Designing a minibinder against a ribonuclease HI family protein

The binder covers a broad surface of its target, a ribonuclease HI family protein from a Deltaproteobacteria bacterium: a partly hydrophobic N-terminal helix, a polar region rich in charged residues and asparagines, and a patch containing leucine and tyrosine. The binder, 78 residues long, meets this surface with two helices.

Target sequence: MDKEQARRLLRGAAQQLGAAEPKQRPTARVTSPGEARRVRVFTDGAARGNPGLAGAGAVILDEKGRVLARLGRFLGKQTNNVAEYQGLLLGLRRARQMGAREVEVRADSQLLIRQLQGKYAVKNEVLKRLHEEALALLRSFERYELTHIPREQNTLADEMSNRAIDEQMTDA

Starting binder sequence: SEEDKIIKRLLEQIASYEKQLKDLDKEFAAQMKKVEKLGKSPESKDISESIVENYEDALNALKNKIYKNKKALKLILQ

A model of the two together, with the target as the first chain:
């Protein structure tokens, strides 16, 4: 059945992260925000063109896989790389505000992860500033880890980055 | 039905774009590994930057095509 196949596709990786469809709507009072010492931060960026209208997305989980925050921010016109860094910063700033001491970053951008590891150069002054800010913020935690993950494990952050754009453009 | 034909087309396109993304990721990793074996030089840096630029443009284009098809599916299935 093509309809059932389409529904499975749209539900797929979001349910693998333990974030069921009803949990996409924030009920901040139900989760235990601000008390998690160690969090996992999933980040993504979206751009409709390179450059194009862009959005940052992030999702923060505790160690048990509970969603602590779903974040999105419209960025205006930006490159894809800028959007990816803004998604990272969005998630890291919230993790720090929540009082996390340790952070595990998950991103599906191999380029972002390798740039943060110092393996690939950062091209321009805007990206250099964001890269420096990201490193400073990462180093402010007691411990951090950077992990490149498959796209299907990053569906919620991807949805948040696209939603950030859509709520500013398509439906307005 | 017309709706079923549209759903089938959207699903086939998503599968094709996801395959192209997987192939693109494999090619990118292979190209960067070959360049890393050349060591650090002005020439290898220029090659690396070109590979990255082409990868980012292709990646962004494919991700946007998948997004558009998924958005269309969501509207049909409401």
């Amino acid at each position: 059945m093509d309809k059932e196949q389409a529904r499975r596709l749209l539900r797929g990786a979001a349910q693998q992260l333990g974030a069921a469809e009803p949990k996409q709507r924030p009920t901040a009072r139900v989760t235990s925000p601000g008390e998690a010492r160690r969090v996992r931060v999933f980040t993504d960026g979206a751009a409709r063109g390179n450059p194009g209208l862009a959005g940052a997305g992030a999702v923060i989980l505790d160690e048990k896989g509970r969603v602590l925050a779903r974040l999105g921010r419209f960025l205006g016109k930006q490159t894809n790389n800028v959007a990816e860094y803004q998604g990272l910063l969005l998630g890291l700033r919230r993790a720090r505000q929540m009082g996390a001491r340790e952070v595990e970053v998950r991103a599906d951008s191999q380029l972002l992860i390798r740039q943060l590891q110092g393996k690939y150069a950062v091209k321009n002054e805007v990206l250099k500033r964001l890269h420096e800010e990201a490193l400073a913020l990462l180093r402010s935690f007691e411990r951090y880890e950077l992990t490149h993950i498959p796209r299907e494990q990053n569906t919620l952050a991807d949805e948040m980055s696209n939603r950030a754009i859509d709520e500013q453009m398509t439906d307005a | 039905s017309e709706e079923d034909k549209i759903i089938k087309r959207l699903l086939e396109q998503i599968a094709s774009y996801e395959k192209q993304l997987k192939d693109l990721d494999k090619e990118f990793a292979a190209q960067m590994k070959k360049v890393e074996k050349l060591g650090k030089s002005p020439e290898s840096k220029d090659i690396s930057e070109s590979i990255v630029e082409n990868y980012e443009d292709a990646l962004n284009a494919l991700k946007n095509k998948i997004y558009k098809n998924k958005k269309a599916l969501k509207l049909i299935l409401q």

All structures and binding effects here are computed, not measured, and may be mistaken. Each step mutates the baseline, meaning the best binder so far, and its mutations carry forward only if they improve on it.

Step 1. Q: How does the V52→L variant bind the target compared with the baseline? A: It is predicted to bind more weakly. On the binder's second helix, V52 rests against target L111. Leucine keeps that contact and reaches target Y120, but binder E56 loses its hydrogen bond to target N80. The larger side chain may disturb the neighbouring fit.

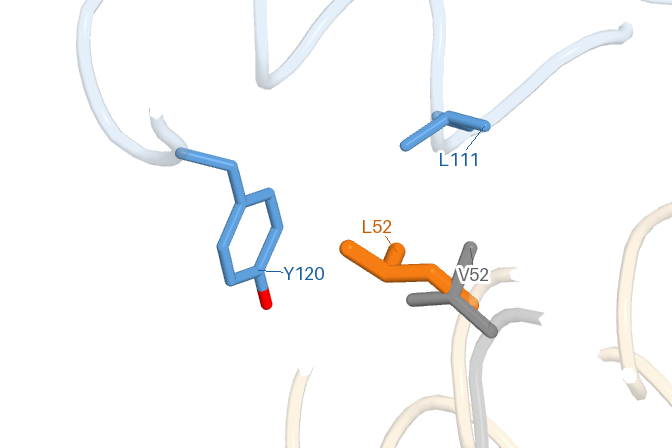
V52→L beside target L111 and Y120, with the old side chain gray, the new one orange and target residues blue. Throughout, dashed lines are the polar contacts of just the one model drawn; the description keeps to bonds found in a majority of the models.

Step 2. Q: Following Y67→N, how does the binder compare with the baseline? A: Its predicted binding is far worse. Y67, on the second helix, hydrogen-bonds to target R48 and D166 and lies against R48 and N162. With asparagine, the binder cannot be reliably placed on the target. A short polar group probably cannot replace the ring's reach and surface.

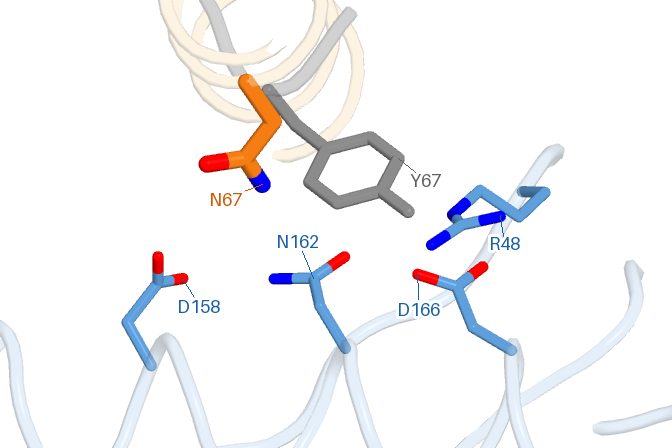
Y67→N with target R48, D158, N162 and D166.

Step 3. Q: Is it true, as my colleague thinks, that Y67→M changes binding? A: Yes, modelled binding is much poorer, and no dependable arrangement of the complex emerges. Methionine is long and hydrophobic, but lacks the flat ring and hydroxyl that appear to suit target R48 and D166.

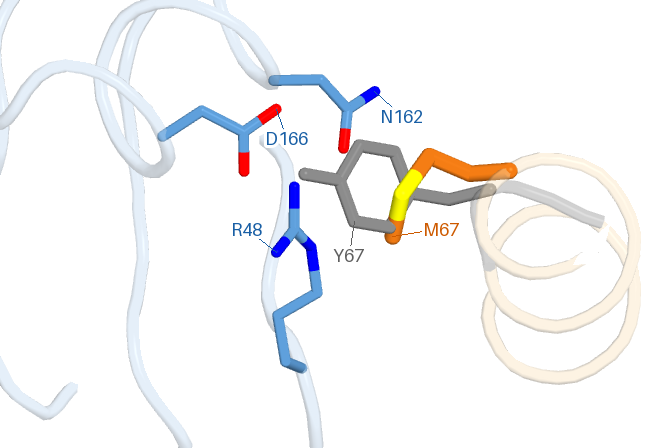
Y67→M with target R48, N162 and D166.

Step 4. Q: If we swap in N64→K and Y67→K, does the binder hold on any differently? A: Yes, it is expected to hold far less well, and its position becomes uncertain. Binder N64, a turn from Y67, originally hydrogen-bonds to the backbone of target A47 and touches R48. Two lysines near that arginine could be repelled, though losing the tyrosine may be enough.

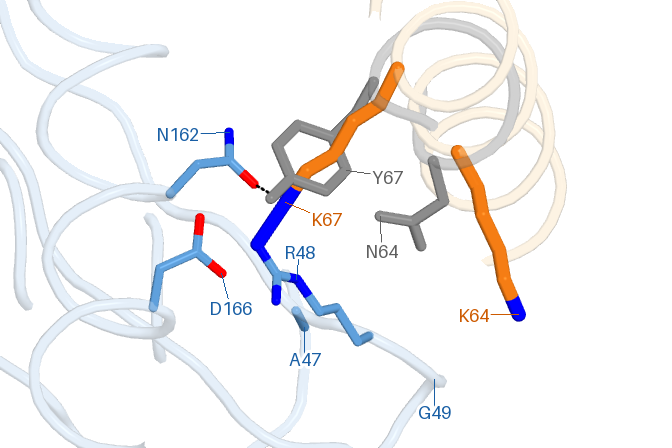
N64→K and Y67→K with target A47, R48, G49, N162 and D166.

Step 5. Q: Would a variant with M32→Y and I66→Y be preferred over the baseline? A: No, the baseline is predicted to bind far better. On the first helix, Y32 meets target Y120 as methionine does. On the second, Y66 presses against target R151, which isoleucine only grazes. Some contacts form elsewhere, but binder E18 loses its salt bridge to that arginine. Crowding is possible, although neither mutation is tested alone.

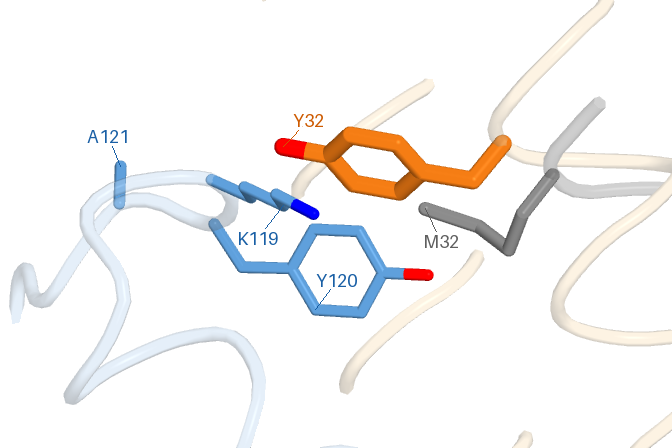
M32→Y with target K119, Y120 and A121.

Step 6. Q: How does the variant with K70→E and K74→R bind compared with the baseline? A: It is predicted to bind more tightly and becomes the baseline. Late in the second helix, K70 puts a positive charge near target R151. Glutamate forms a salt bridge there instead, despite approaching the target's acidic D158. R74 keeps lysine's contact with target L10, and binder D25 gains hydrogen bonds to target Q110 and H148. The charge reversal is a plausible cause, but its share is not isolated.

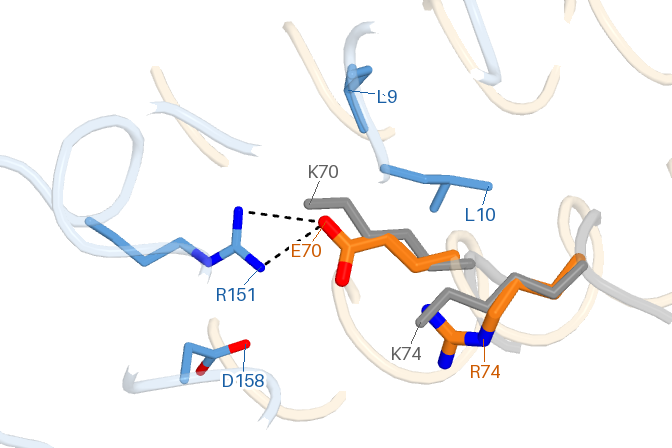
K70→E and K74→R with target L9, L10, R151 and D158.

Step 7. Q: Following V52→I, how does binding compare with the baseline? A: Computed binding is better, so I52 is kept. It still sits against target L111, while binder L11 regains a contact with target D2 and binder D25 adds a hydrogen bond to target Q110. Unlike leucine, isoleucine adds a carbon while keeping valine's branch near the backbone, which may fit better.

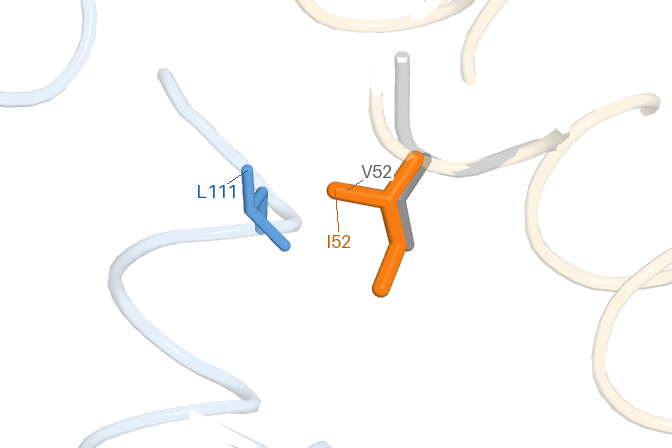
V52→I with target L111.

Step 8. Q: My colleague thinks E18→D with E70→D alters binding. What is your opinion? A: It does, with predicted binding falling sharply. The two glutamates reach target R151 from different helices. D18 keeps its salt bridge, but D70 only brushes target R151 and L10. Since the charges are unchanged, aspartate's shorter reach is the likely problem.

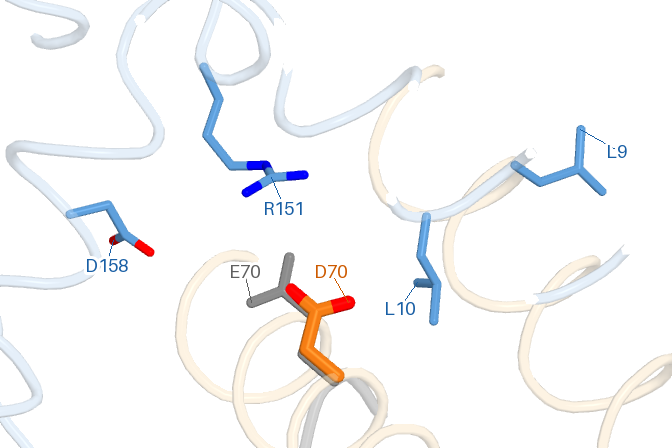
E70→D with target L9, L10, R151 and D158.

Step 9. Q: If we swap in L21→F and F28→Y, does the binder's hold change? A: Yes, its modelled hold is far weaker. Both lie on the first helix. F21 still meets target R151, but Y28 keeps only Q110 of the target trio Q110, L111 and Y120. Binder D25 also leaves target H148, while contacts form with target R114. The added hydroxyl may suit the hydrophobic patch poorly, or F21 may be too bulky.

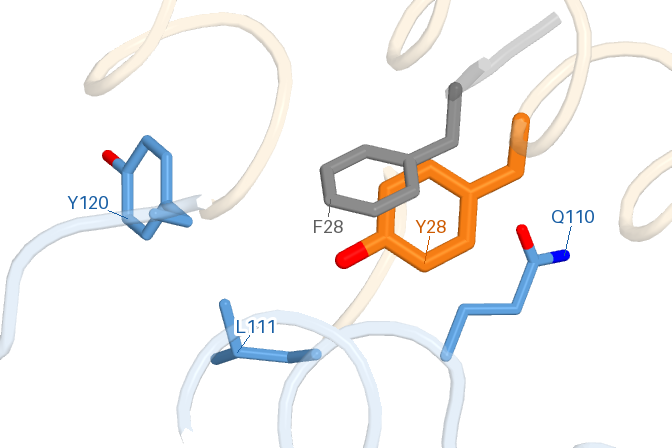
F28→Y with target Q110, L111 and Y120.

Step 10. Q: Would E3→D with Y67→V be preferred for engaging the target? A: No, the prediction strongly favors the baseline, and the variant has no trustworthy placement. Binder E3, at the start of the first helix, normally pairs with target K3. Shortening it may hurt, but the earlier steps suggest that removing tyrosine from target R48 and D166 could explain the drop.

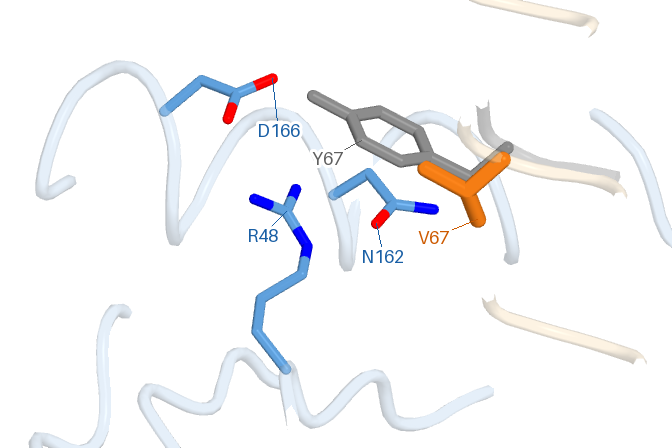
Y67→V laid onto the earlier design's pose, with target R48, N162 and D166.

Step 11. Q: How does the variant with E56→D and Y67→K bind relative to the baseline? A: It is predicted to bind far more weakly. In the baseline, E56 on the second helix hydrogen-bonds to target N81. The new complex is too uncertain to assign contacts, and with Y67 gone again it says little about aspartate itself.

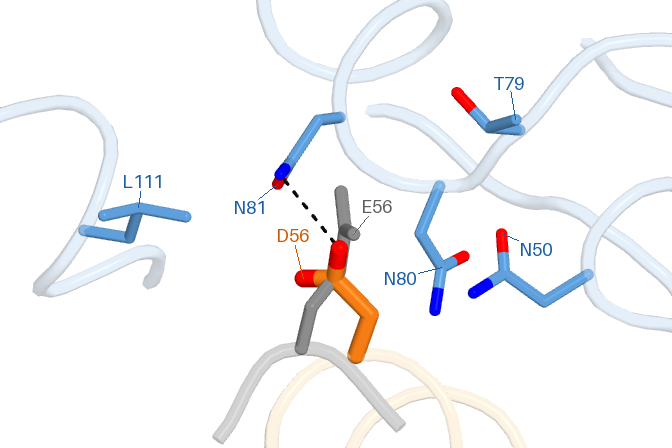
E56→D with target N50, T79, N80, N81 and L111.

Step 12. Q: Following Y55→N, how does the binder fare against the baseline? A: Its computed binding is much worse. Y55, on the second helix, lies against target L111 and hydrogen-bonds to the backbone of Q110. Asparagine makes no lasting contact, presumably because it is too short for either role.

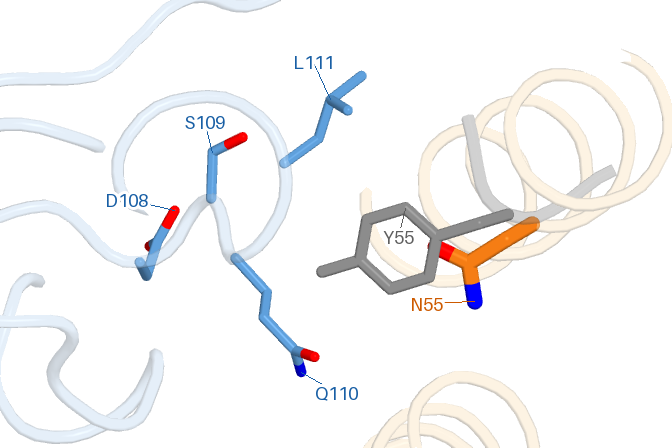
Y55→N with target D108, S109, Q110 and L111.

Step 13. Q: Is it true, as my colleague thinks, that K45→E with E56→D changes binding? A: Yes, predicted binding is stronger, and both mutations join the baseline. On the second helix, K45 has no stable partner, whereas E45 forms a salt bridge with target K123. D56 keeps a hydrogen bond to the backbone of target N81 and adds others to N50 and N80. The shorter acid seems to fit among these asparagines, but either mutation could supply the gain.

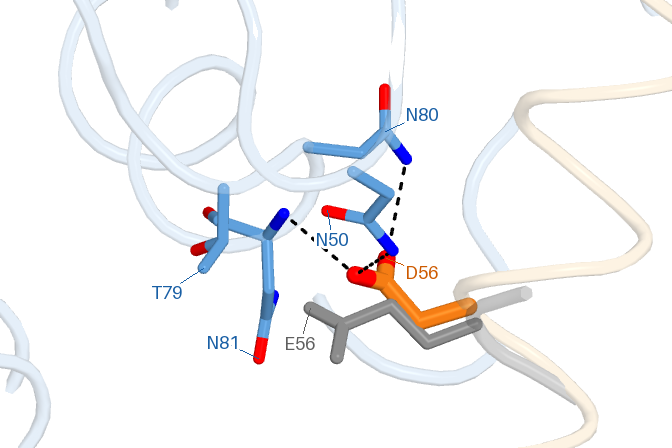
E56→D with target N50, T79, N80 and N81.

Step 14. Q: If we swap in I7→T, does the binder hold on any differently? A: Not really: its predicted hold is about the same, and the baseline stays. Early in the first helix, I7 touches target D2 and K3. The smaller, more polar threonine touches only D2, apparently at little cost.

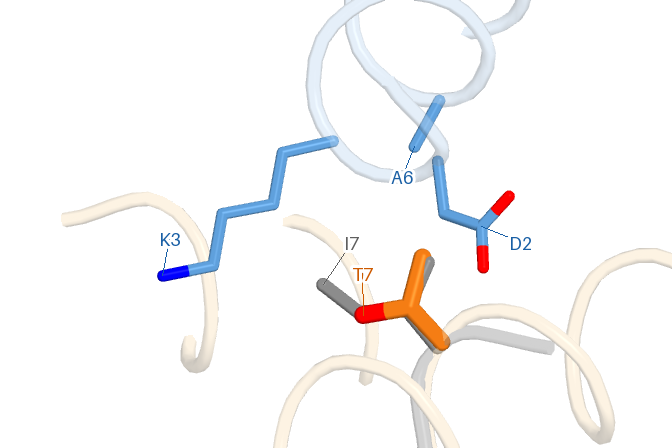
I7→T with target D2, K3 and A6.

Step 15. Q: Would E3→D alone be preferred over the baseline? A: No, the baseline is expected to bind better. Binder E3 lies against target K3 and forms a salt bridge with it. Aspartate loses both interactions, probably for lack of reach, and new contacts elsewhere do not appear to compensate.

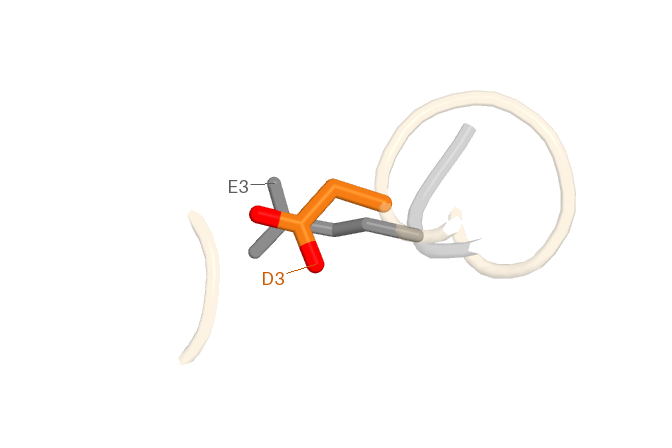
E3→D, with the old binder laid onto the new pose and no target residue close enough to draw.

Step 16. Q: How does the variant with I7→V and R74→K bind compared with the baseline? A: Its modelled binding is weaker. V7 still touches target D2 and K3, and K74 still touches target L10, so local contacts do not explain the result. Among several shifts elsewhere, binder E18 loses its salt bridge to target R151, which may contribute.

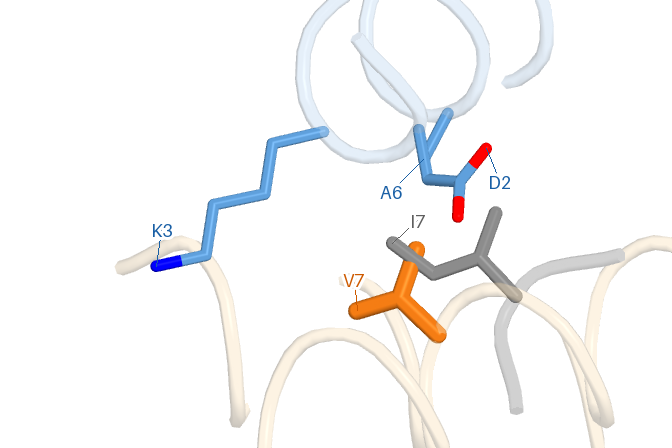
I7→V with target D2, K3 and A6.

Step 17. Q: Following M32→V and E49→Q, how does binding compare with the baseline? A: It is predicted to be worse. V32 retains methionine's contact with target Y120. On the second helix, E49 skims target A121 and K123, while Q49 has no persistent partner. A smaller hydrophobic surface or a lost attraction to that lysine could be responsible.

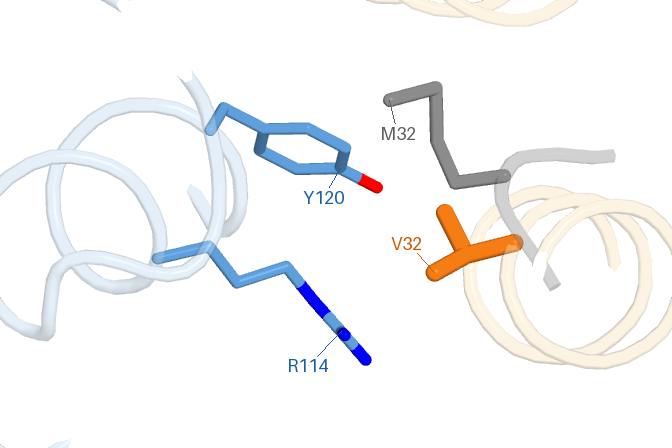
M32→V with target R114 and Y120.

The best design overall comes from step 13. It carries K45→E, V52→I, E56→D, K70→E and K74→R, and is predicted to bind far better than the start, with a confidently modelled interface.

Final binder sequence: SEEDKIIKRLLEQIASYEKQLKDLDKEFAAQMKKVEKLGKSPESEDISESIIENYDDALNALKNKIYKNEKALRLILQ

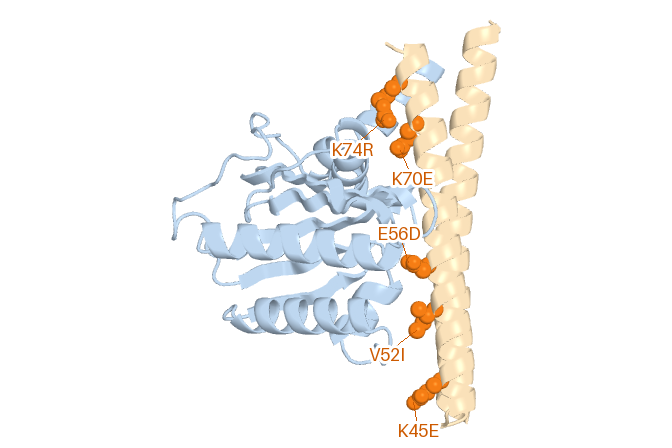
The final complex, with the target pale blue, the binder pale orange and side chains that differ from the start as orange spheres.

The predictions favor tyrosines at binder positions 67 and 55, each combining ring packing with hydrogen bonding: the first at target R48, N162 and D166, the second at target Q110 and L111. Around target L111 and Y120 they favor the binder's hydrophobic F28, M32 and I52, with isoleucine ahead of valine and valine ahead of leucine at 52.

They also favor acids of suitable length: binder E3 facing target K3, binder E18 and E70 facing target R151, binder E45 facing target K123, and the shorter binder D56 among target N50, N80 and N81. Of these acids, only E3 is tested alone.

The changes to avoid, on these predictions, are replacing either tyrosine with a nonaromatic residue and shortening the glutamates that reach positive charges. Paired mutations also suggest avoiding extra bulk or positive charge beside target R151.